The site on this DUF4286 family protein from Gammaproteobacteria poses a mixed chemical problem. Nonpolar side chains lie beside charged ones, largely in loops whose backbone also offers hydrogen bonds, so a binder must cover greasy surface without stranding polar groups. The binder here is a nanobody. All structures and binding effects described are computed, and none has been measured.

Target sequence: MQTYTFIVLTNPSEGSEEEYNRWYEEQHIPDLLKVPGVIGAQRFRMAHDPMQANPLWRYLVIYELQTEDPKEVMDEVLRRVGGETMPMSEALDPHLFAVVYEPVSVGGGAP

Starting nanobody: QVQLVESGGGLVQPGRSLRLSCAASGYTKGFLIMAWYRQAPGKQRELVASIFSFGAKYYADSVKGRFTISRDNGKNTVYLQMNSLKPEDTAVYYCNVRSGNYWGQGTQVTVSS

The predicted pose of the binder on its target:
């Protein structure tokens, strides 16, 4: 078993931020946590953008995955997304970023 | 209003190929998920393949390696390329957008000797 980080950057659809946050907190996060191998989730909202880049995603979710193969976890997520066990919302802007990262050594580590 | 029109179904022999198309009409800003489902007689509708706005794809185990979902850049059209067809692929194939909110009327695929 290894740990991976699944990062998702999203925006609410225009005019739908309240519905988007409610759906994310009350429906989507709980549904993601039911997927075998997804063991944690934390949502974040952009606090500050020092680069003033455009376009930006205003929200981030970091999921912790514990699995032998993150592709298997993601295949199951993709199977569920949009179905009855993981309903999606029109309040979610479809332009998003979603990628799984693995840890790398940073050097000089403690034992 | 969004309308989905499937095409490309038909009767083919085992081992042959078909390409299904689904054209969405009506104004849309883009779809997060477009999908193909199928329903064989006496069975429940099942998910076959999905394609996401960001390019990810999902395939049911029964079709993985034989079917390819894709979409046309600049059009609201999704395709299902079905290779190495088997009799158990016989079903009505439905196009779907956004968690089952929009469905086409279906196209029949029959794989028979």
């Amino acid at each position: 078993m290894q740990t991976y980080t699944f990062i998702v950057l999203t925006n609410p659809s225009e005019g739908s931020e309240e519905e988007y946050n409610r759906w994310y907190e009350e429906q989507h996060i709980p549904d993601l946590l039911k997927v075998p191998g997804v063991i944690g989730a934390q949502r974040f909202r952009m606090a500050h953008d020092p680069m003033q880049a455009n376009p930006l995603w205003r929200y981030l979710v970091i999921y912790e995955l514990q699995t032998e193969d993150p592709k298997e976890v993601m295949d199951e997520v993709l199977r569920r997304v949009g179905g009855e066990t993981m309903p999606m919302s029109e309040a979610l802007d479809p332009h998003l970023f979603a990628v799984v990262y693995e840890p790398v050594s940073v050097g000089g580590g403690a034992p | 209003q969004v309308q989905l029109v499937e095409s490309g179904g038909g009767l083919v022999q085992p081992g042959r190929s078909l390409r299904l198309s689904c054209a969405a009409s009506g104004y849309t800003k883009g779809f997060l998920i477009m999908a193909w489902y199928r329903q064989a007689p006496g069975k429940q509708r099942e998910l076959v393949a999905s394609i996401f706005s960001f390019g990810a794809k999902y395939y049911a185990d029964s079709v993985k390696g034989r079917f390819t979902i894709s979409r046309d850049n600049g059009k609201n059209t999704v395709y299902l390329q079905m290779n190495s067809l088997k009799p158990e692929d016989t079903a009505v194939y439905y196009c779907n957008v956004r968690s089952g909110n929009y469905w086409g009327q279906g196209t029949q695929v029959t794989v028979s000797s």

Numbering is sequential along each chain, not by an antibody scheme. Residues belong to the binder unless assigned to the target. Each trial is compared with the parent, the best design up to that point.

## Trial 1: F54I

F54, in CDR2, rests against target L96. With F54I, predicted binding is about the same, and the parent stays. The variant cannot be placed reliably, so its contacts offer no explanation.

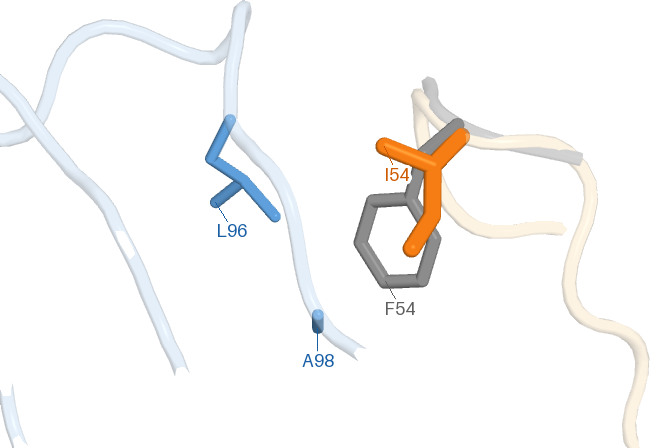
F54I near target L96 and A98, with the old side chain gray, the new one orange and target residues blue. Throughout, dashed lines are the polar contacts of just the one model drawn; only those that persist from model to model count as bonds in the text.

## Trial 2: G100K

G100K adds a long, cationic side chain where a CDR3 glycine grazes target G82. The change is expected to enhance affinity and is carried forward. K100 lies against target E90, so charge complementarity is a likely reason. R98 gives up packing against target E90, hydrogen-bonds to the backbone of target V81 and takes over from S99 at target G82, while F54 reaches target L78.

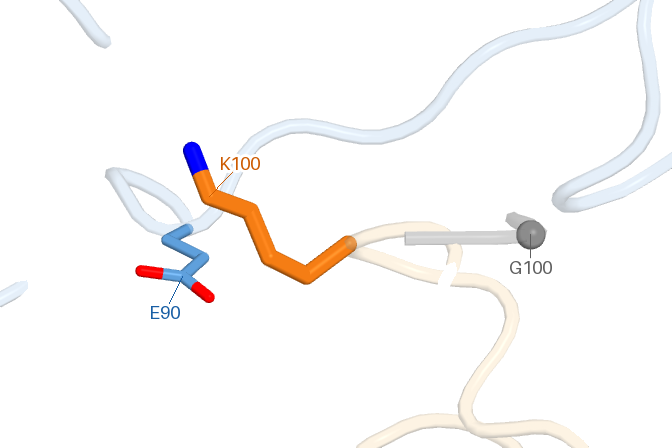
G100K beside target E90, with the old binder superimposed on the new pose.

## Trial 3: K57A

K57A removes a CDR2 charge that only brushes target L78. The variant is predicted to bind far worse and is dropped. It has no dependable pose, and so marginal a contact does not explain the loss.

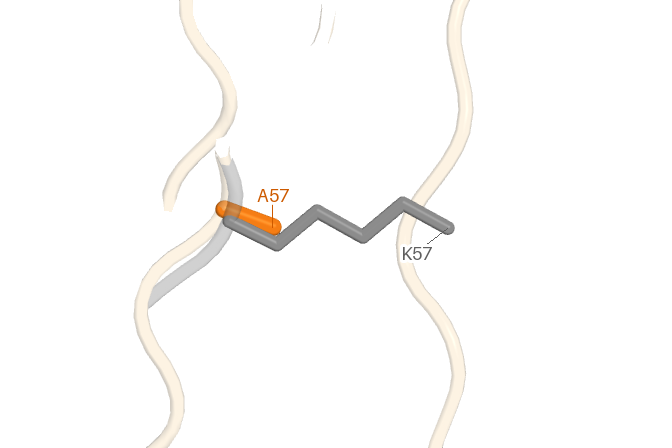
K57A, with no target residue near enough to draw.

## Trial 4: G30R, I33V, R98K, K100G

In CDR1, G30R alters a residue skimming target P94, and I33V shortens one against target V81. In CDR3, R98K replaces the partner of target V81 and G82, and K100G removes the side chain on target E90. The result is inferior by the score. Its placement is uncertain; undoing the favorable lysine probably contributes, but no change is isolated.

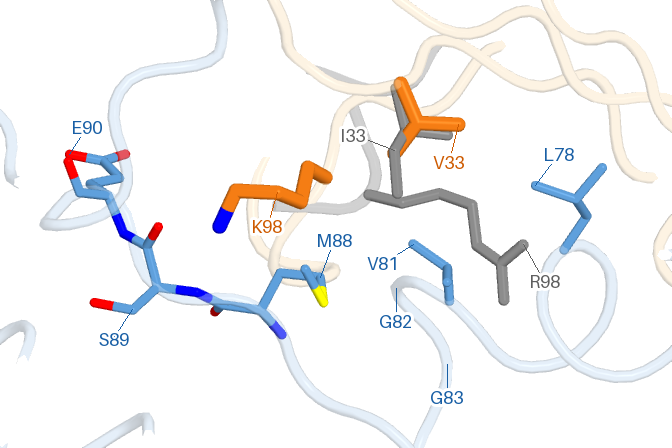
R98K and I33V near target V81, G82, M88 and E90.

## Trial 5: S53I

S53, in CDR2, touches target P94 and hydrogen-bonds to its backbone. S53I is expected to reduce affinity sharply. No reliable complex emerges, but isoleucine lacks the hydroxyl and may be too bulky for this spot.

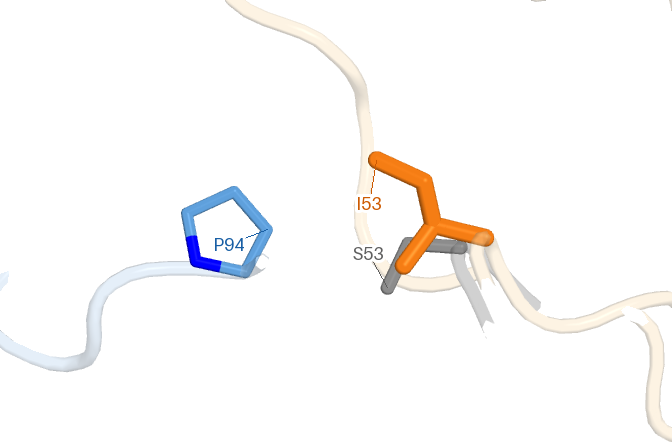
S53I beside target P94.

## Trial 6: A56L

A56L enlarges a CDR2 side chain seated against target L78. This gives a far poorer predicted binder with no settled pose. The methyl group may already fill the available space.

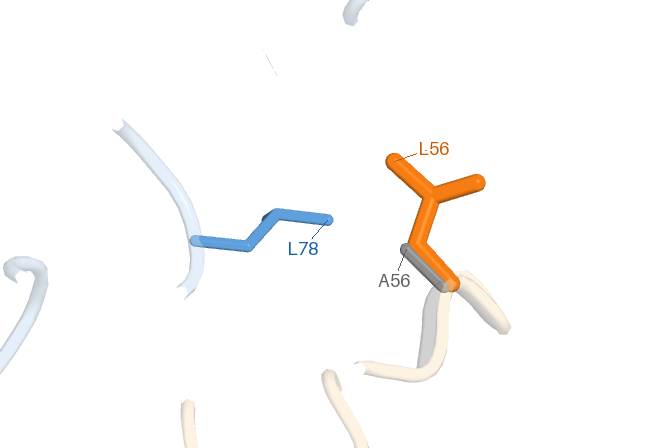
A56L beside target L78.

## Trial 7: G30N, F52V, Y58F, S99N

F52V shrinks a CDR2 side chain on target L78 and V81, and Y58F takes the hydroxyl from a ring on target L78 and R79. G30N alters a faint contact with target P94, and S99N alters faint ones with target M88 and E90. The combination is predicted to bind better and becomes the parent.

N99 now packs against target M88, F58 keeps both partners, and N30 remains peripheral. V52 retains packing only on target L78, which F54 leaves. Better coverage of the methionine or a less polar ring may help, though credit cannot be divided among the four.

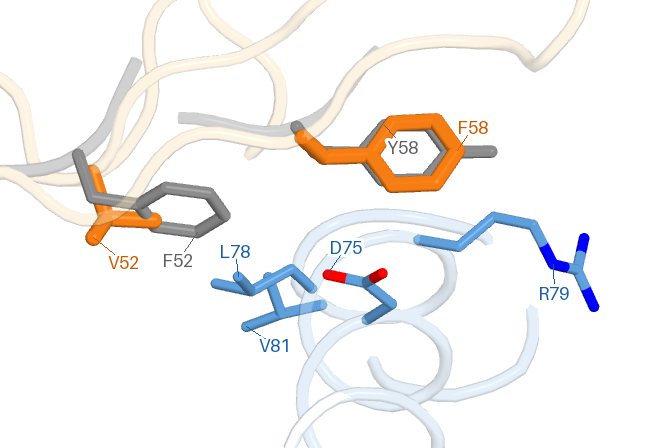
Y58F and F52V near target D75, L78, R79 and V81.

## Trial 8: S50I, K57Y

S50I and K57Y add bulk at two CDR2 positions on the fringe of target L78. The pair is expected to reduce affinity. Neither new side chain makes firm contact, and F58 loses its packing on target L78, suggesting that the bulk disturbs an existing fit.

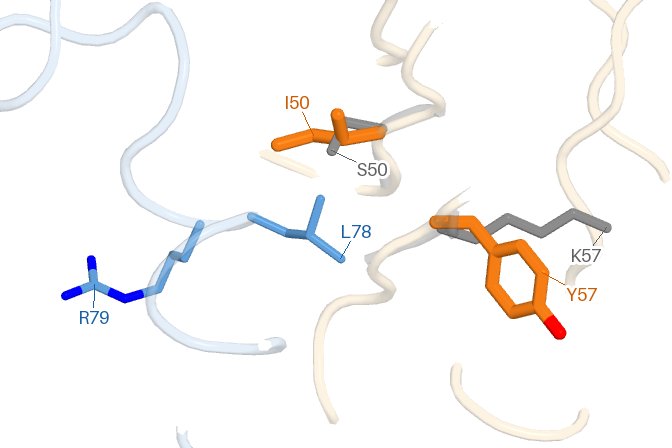
S50I and K57Y near target L78 and R79.

## Trial 9: F54S, F58Y, R98L, K100N

F54S removes a ring from target L96 and A98, and F58Y restores the hydroxyl near target L78 and R79. R98L replaces an arginine now bonded to the backbone of target R79 and V81, and K100N replaces a lysine salt-bridged to target E90. By the score, the variant is far inferior. Its geometry is unresolved, but losing both CDR3 charges and a nonpolar contact is a plausible cause.

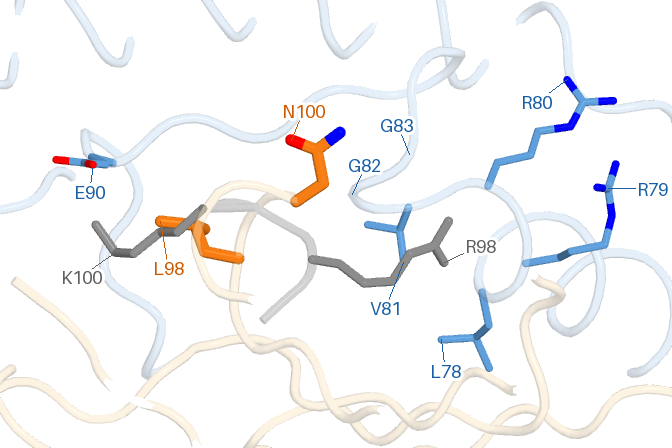
R98L and K100N near target R79, V81 and E90, with the variant overlaid on the parent's pose.

## Trial 10: F58Q, R98H

F58Q puts an amide in place of the ring on target L78 and R79, while R98H shortens the residue reaching the backbone of target R79 and V81. Predicted binding is much worse, with no trustworthy pose. Histidine probably cannot match arginine's reach, and glutamine offers less nonpolar surface.

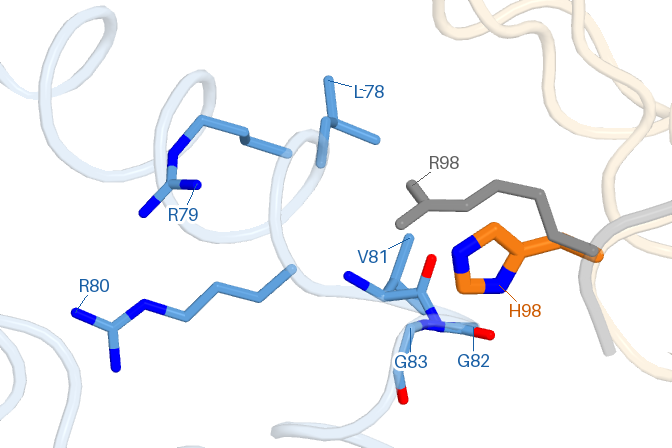
R98H near target R79, V81 and G82, with the variant overlaid on the parent's pose.

## Trial 11: L32M

L32, in CDR1, lies across target M88 and P94. L32M leaves expected affinity essentially unchanged and is not kept. M32 adds target L92, and Y27 gains a hydrogen bond to target E90. These gains may be offset as S53 loses packing on target P94 and F54 on target A98.

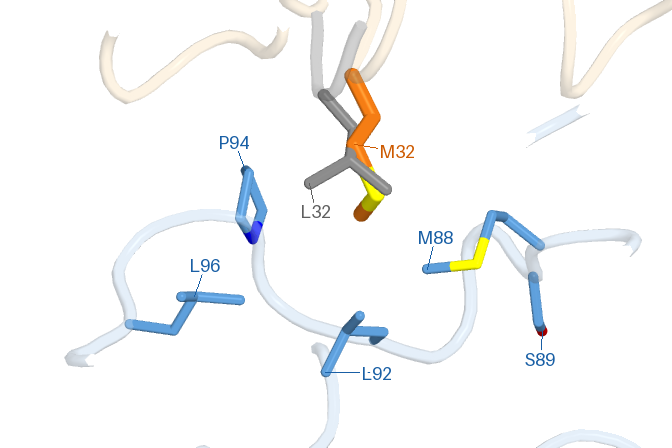
L32M among target M88, L92 and P94.

## Trial 12: S50T, S53Y, F58W, R98Y

S50T alters a slight contact with target L78. S53Y, F58W and R98Y put large rings at positions touching, respectively, target P94, target L78 and R79, and the target backbone around V81. The variant is a much poorer predicted binder and cannot be positioned with confidence. Crowding and lost hydrogen bonds are both possible reasons.

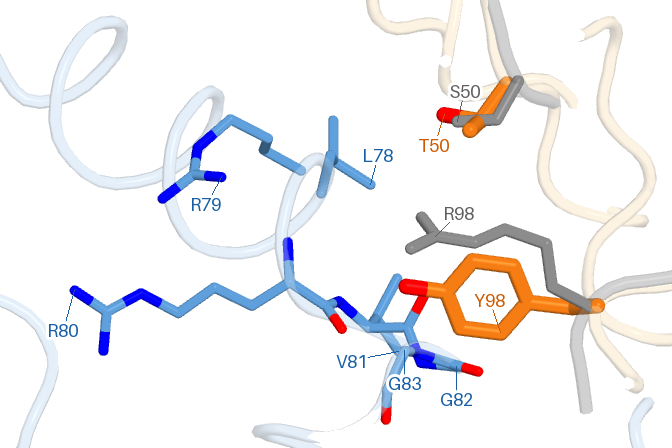
R98Y and S50T near target L78, R79 and V81, with the variant overlaid on the parent's pose.

## Trial 13: S53G

S53G deletes the side chain at the position bonded to the backbone of target P94. It is predicted to bind worse. G53 scarcely reaches the proline, and F54 shifts from target L96 and A98 to target H95. New contacts of L32 with target L92 and I33 with target M88 do not compensate. Taken with S53I, this suggests that serine supplies both a useful hydroxyl and a suitable size.

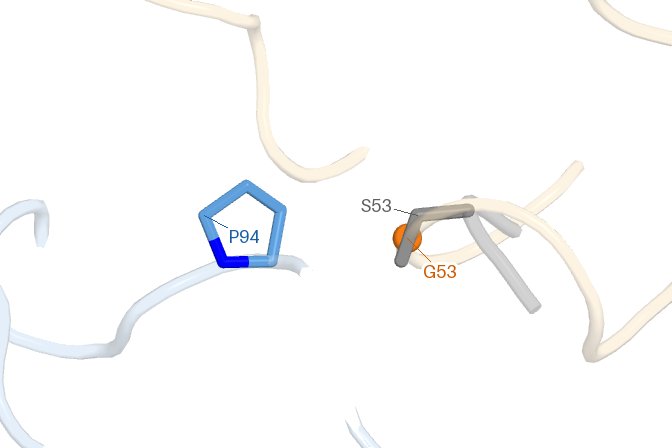
S53G beside target P94.

## Trial 14: I33T, S53L, F54V, F58I

I33T adds polarity against target V81, and S53L removes the hydroxyl at target P94. F54V replaces the ring on target L96 and A98, and F58I the ring on target L78 and R79. Together they are expected to reduce affinity greatly. No clear pose results, although the outcome agrees with earlier replacements of S53.

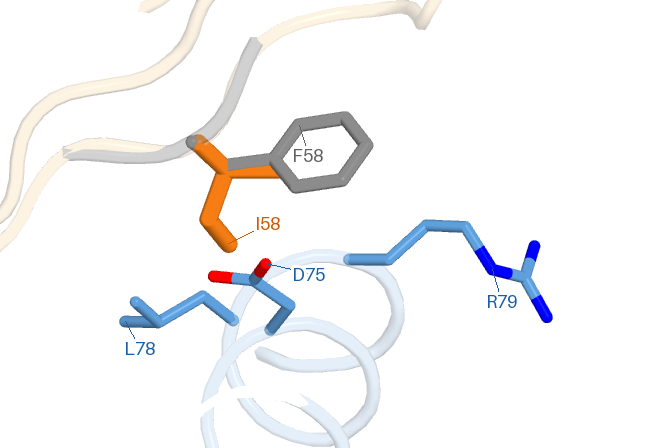
F58I near target D75, L78 and R79, with the variant overlaid on the parent's pose.

## Trial 15: F58I, R98L

F58I and R98L substitute aliphatic side chains for the ring on target L78 and R79 and the arginine at the backbone of target R79 and V81. This design is far inferior by the score, and its contacts are uncertain. Leucine's side chain cannot donate hydrogen bonds, which may matter, as may the missing ring.

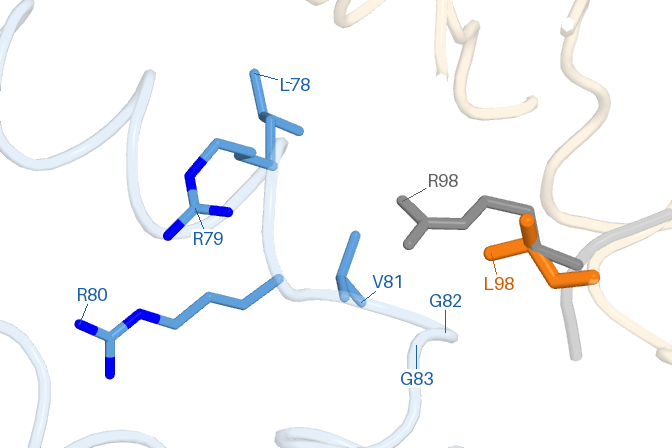
R98L near target R79, V81 and G82, with the variant overlaid on the parent's pose.

## Trial 16: F54I, K57A

F54I replaces the ring on target L96 and A98, and K57A trims the lysine grazing target L78. The pair is superior by the score, and both changes are kept. I54 holds target L96 alone, while A57 stays marginal, so the contacts do not explain the gain. Singly, in earlier parents, F54I is neutral and K57A strongly unfavorable, which suggests that their effects depend on each other or on the intervening changes.

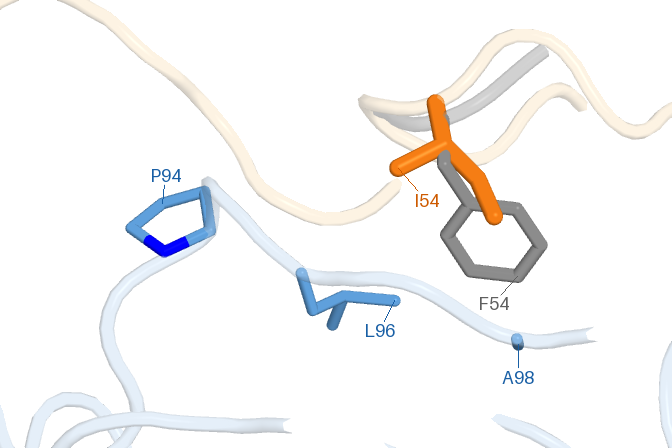
F54I near target P94, L96 and A98.

## Trial 17: N30P, L32M

N30P alters a CDR1 residue at the edge of target P94, and L32M one that now covers target M88, L92 and P94. The variant is predicted to bind about as well as the parent, which stays. P30 remains peripheral, and M32 loses packing on target M88, perhaps balanced by a hydrogen bond from Y27 to target E90.

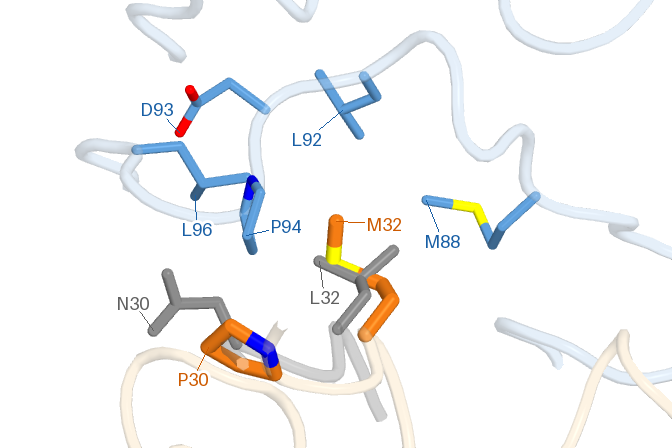
L32M and N30P near target M88, L92 and P94.

## Trial 18: Y27F, V52L, A56E, F58H

Y27F alters a CDR1 residue with no steady partner, and V52L one now only skimming target L78 and V81. A56E introduces charge against target L78, and F58H makes the ring on target L78 and R79 more polar. A far poorer predicted binder results, without a credible pose. Added polarity and bulk around the target leucine may be responsible.

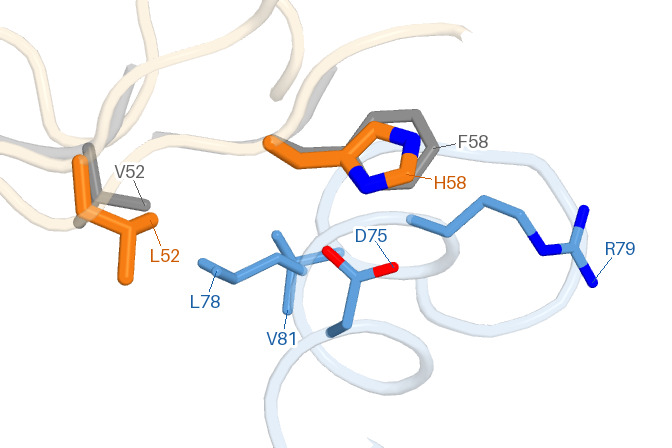
F58H and V52L near target D75, L78, R79 and V81.

## The resulting design

The best design comes from trial 16 and carries G30N, F52V, F54I, K57A, Y58F, S99N and G100K. It is predicted to bind far better than the start, with moderate confidence in the modelled interface.

Final nanobody: QVQLVESGGGLVQPGRSLRLSCAASGYTKNFLIMAWYRQAPGKQRELVASIVSIGAAFYADSVKGRFTISRDNGKNTVYLQMNSLKPEDTAVYYCNVRNKNYWGQGTQVTVSS

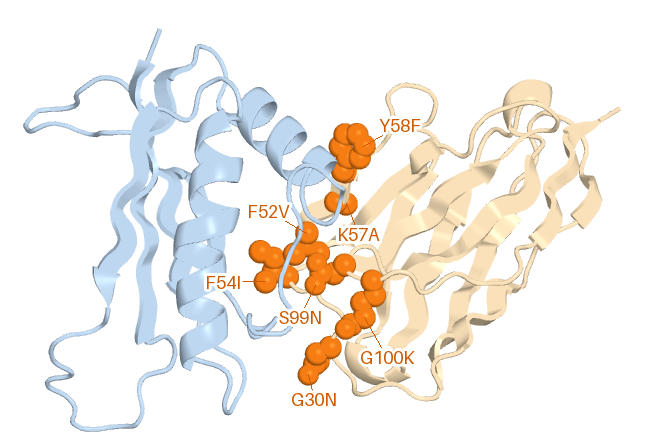
The final complex, with the target pale blue, the binder pale orange and side chains that differ from the start as orange spheres.

The predictions favor nonpolar cover of modest size: L32 or methionine near target L92 and P94, I33 on target V81, I54 or phenylalanine on target L96, and a small A56 beside F58 on target L78. They also favor specific polar residues: S53 at the backbone of target P94, R98 at the backbone of target R79 and V81, and cationic K100 at target E90, with N99 against target M88. Evidence is most direct for S53, A56 and K100, since positions 33, 58, 98 and 99 change only in combinations. The predictions argue against bulk at position 56, replacing S53, and giving up the arginine at 98 together with the phenyl ring at 58.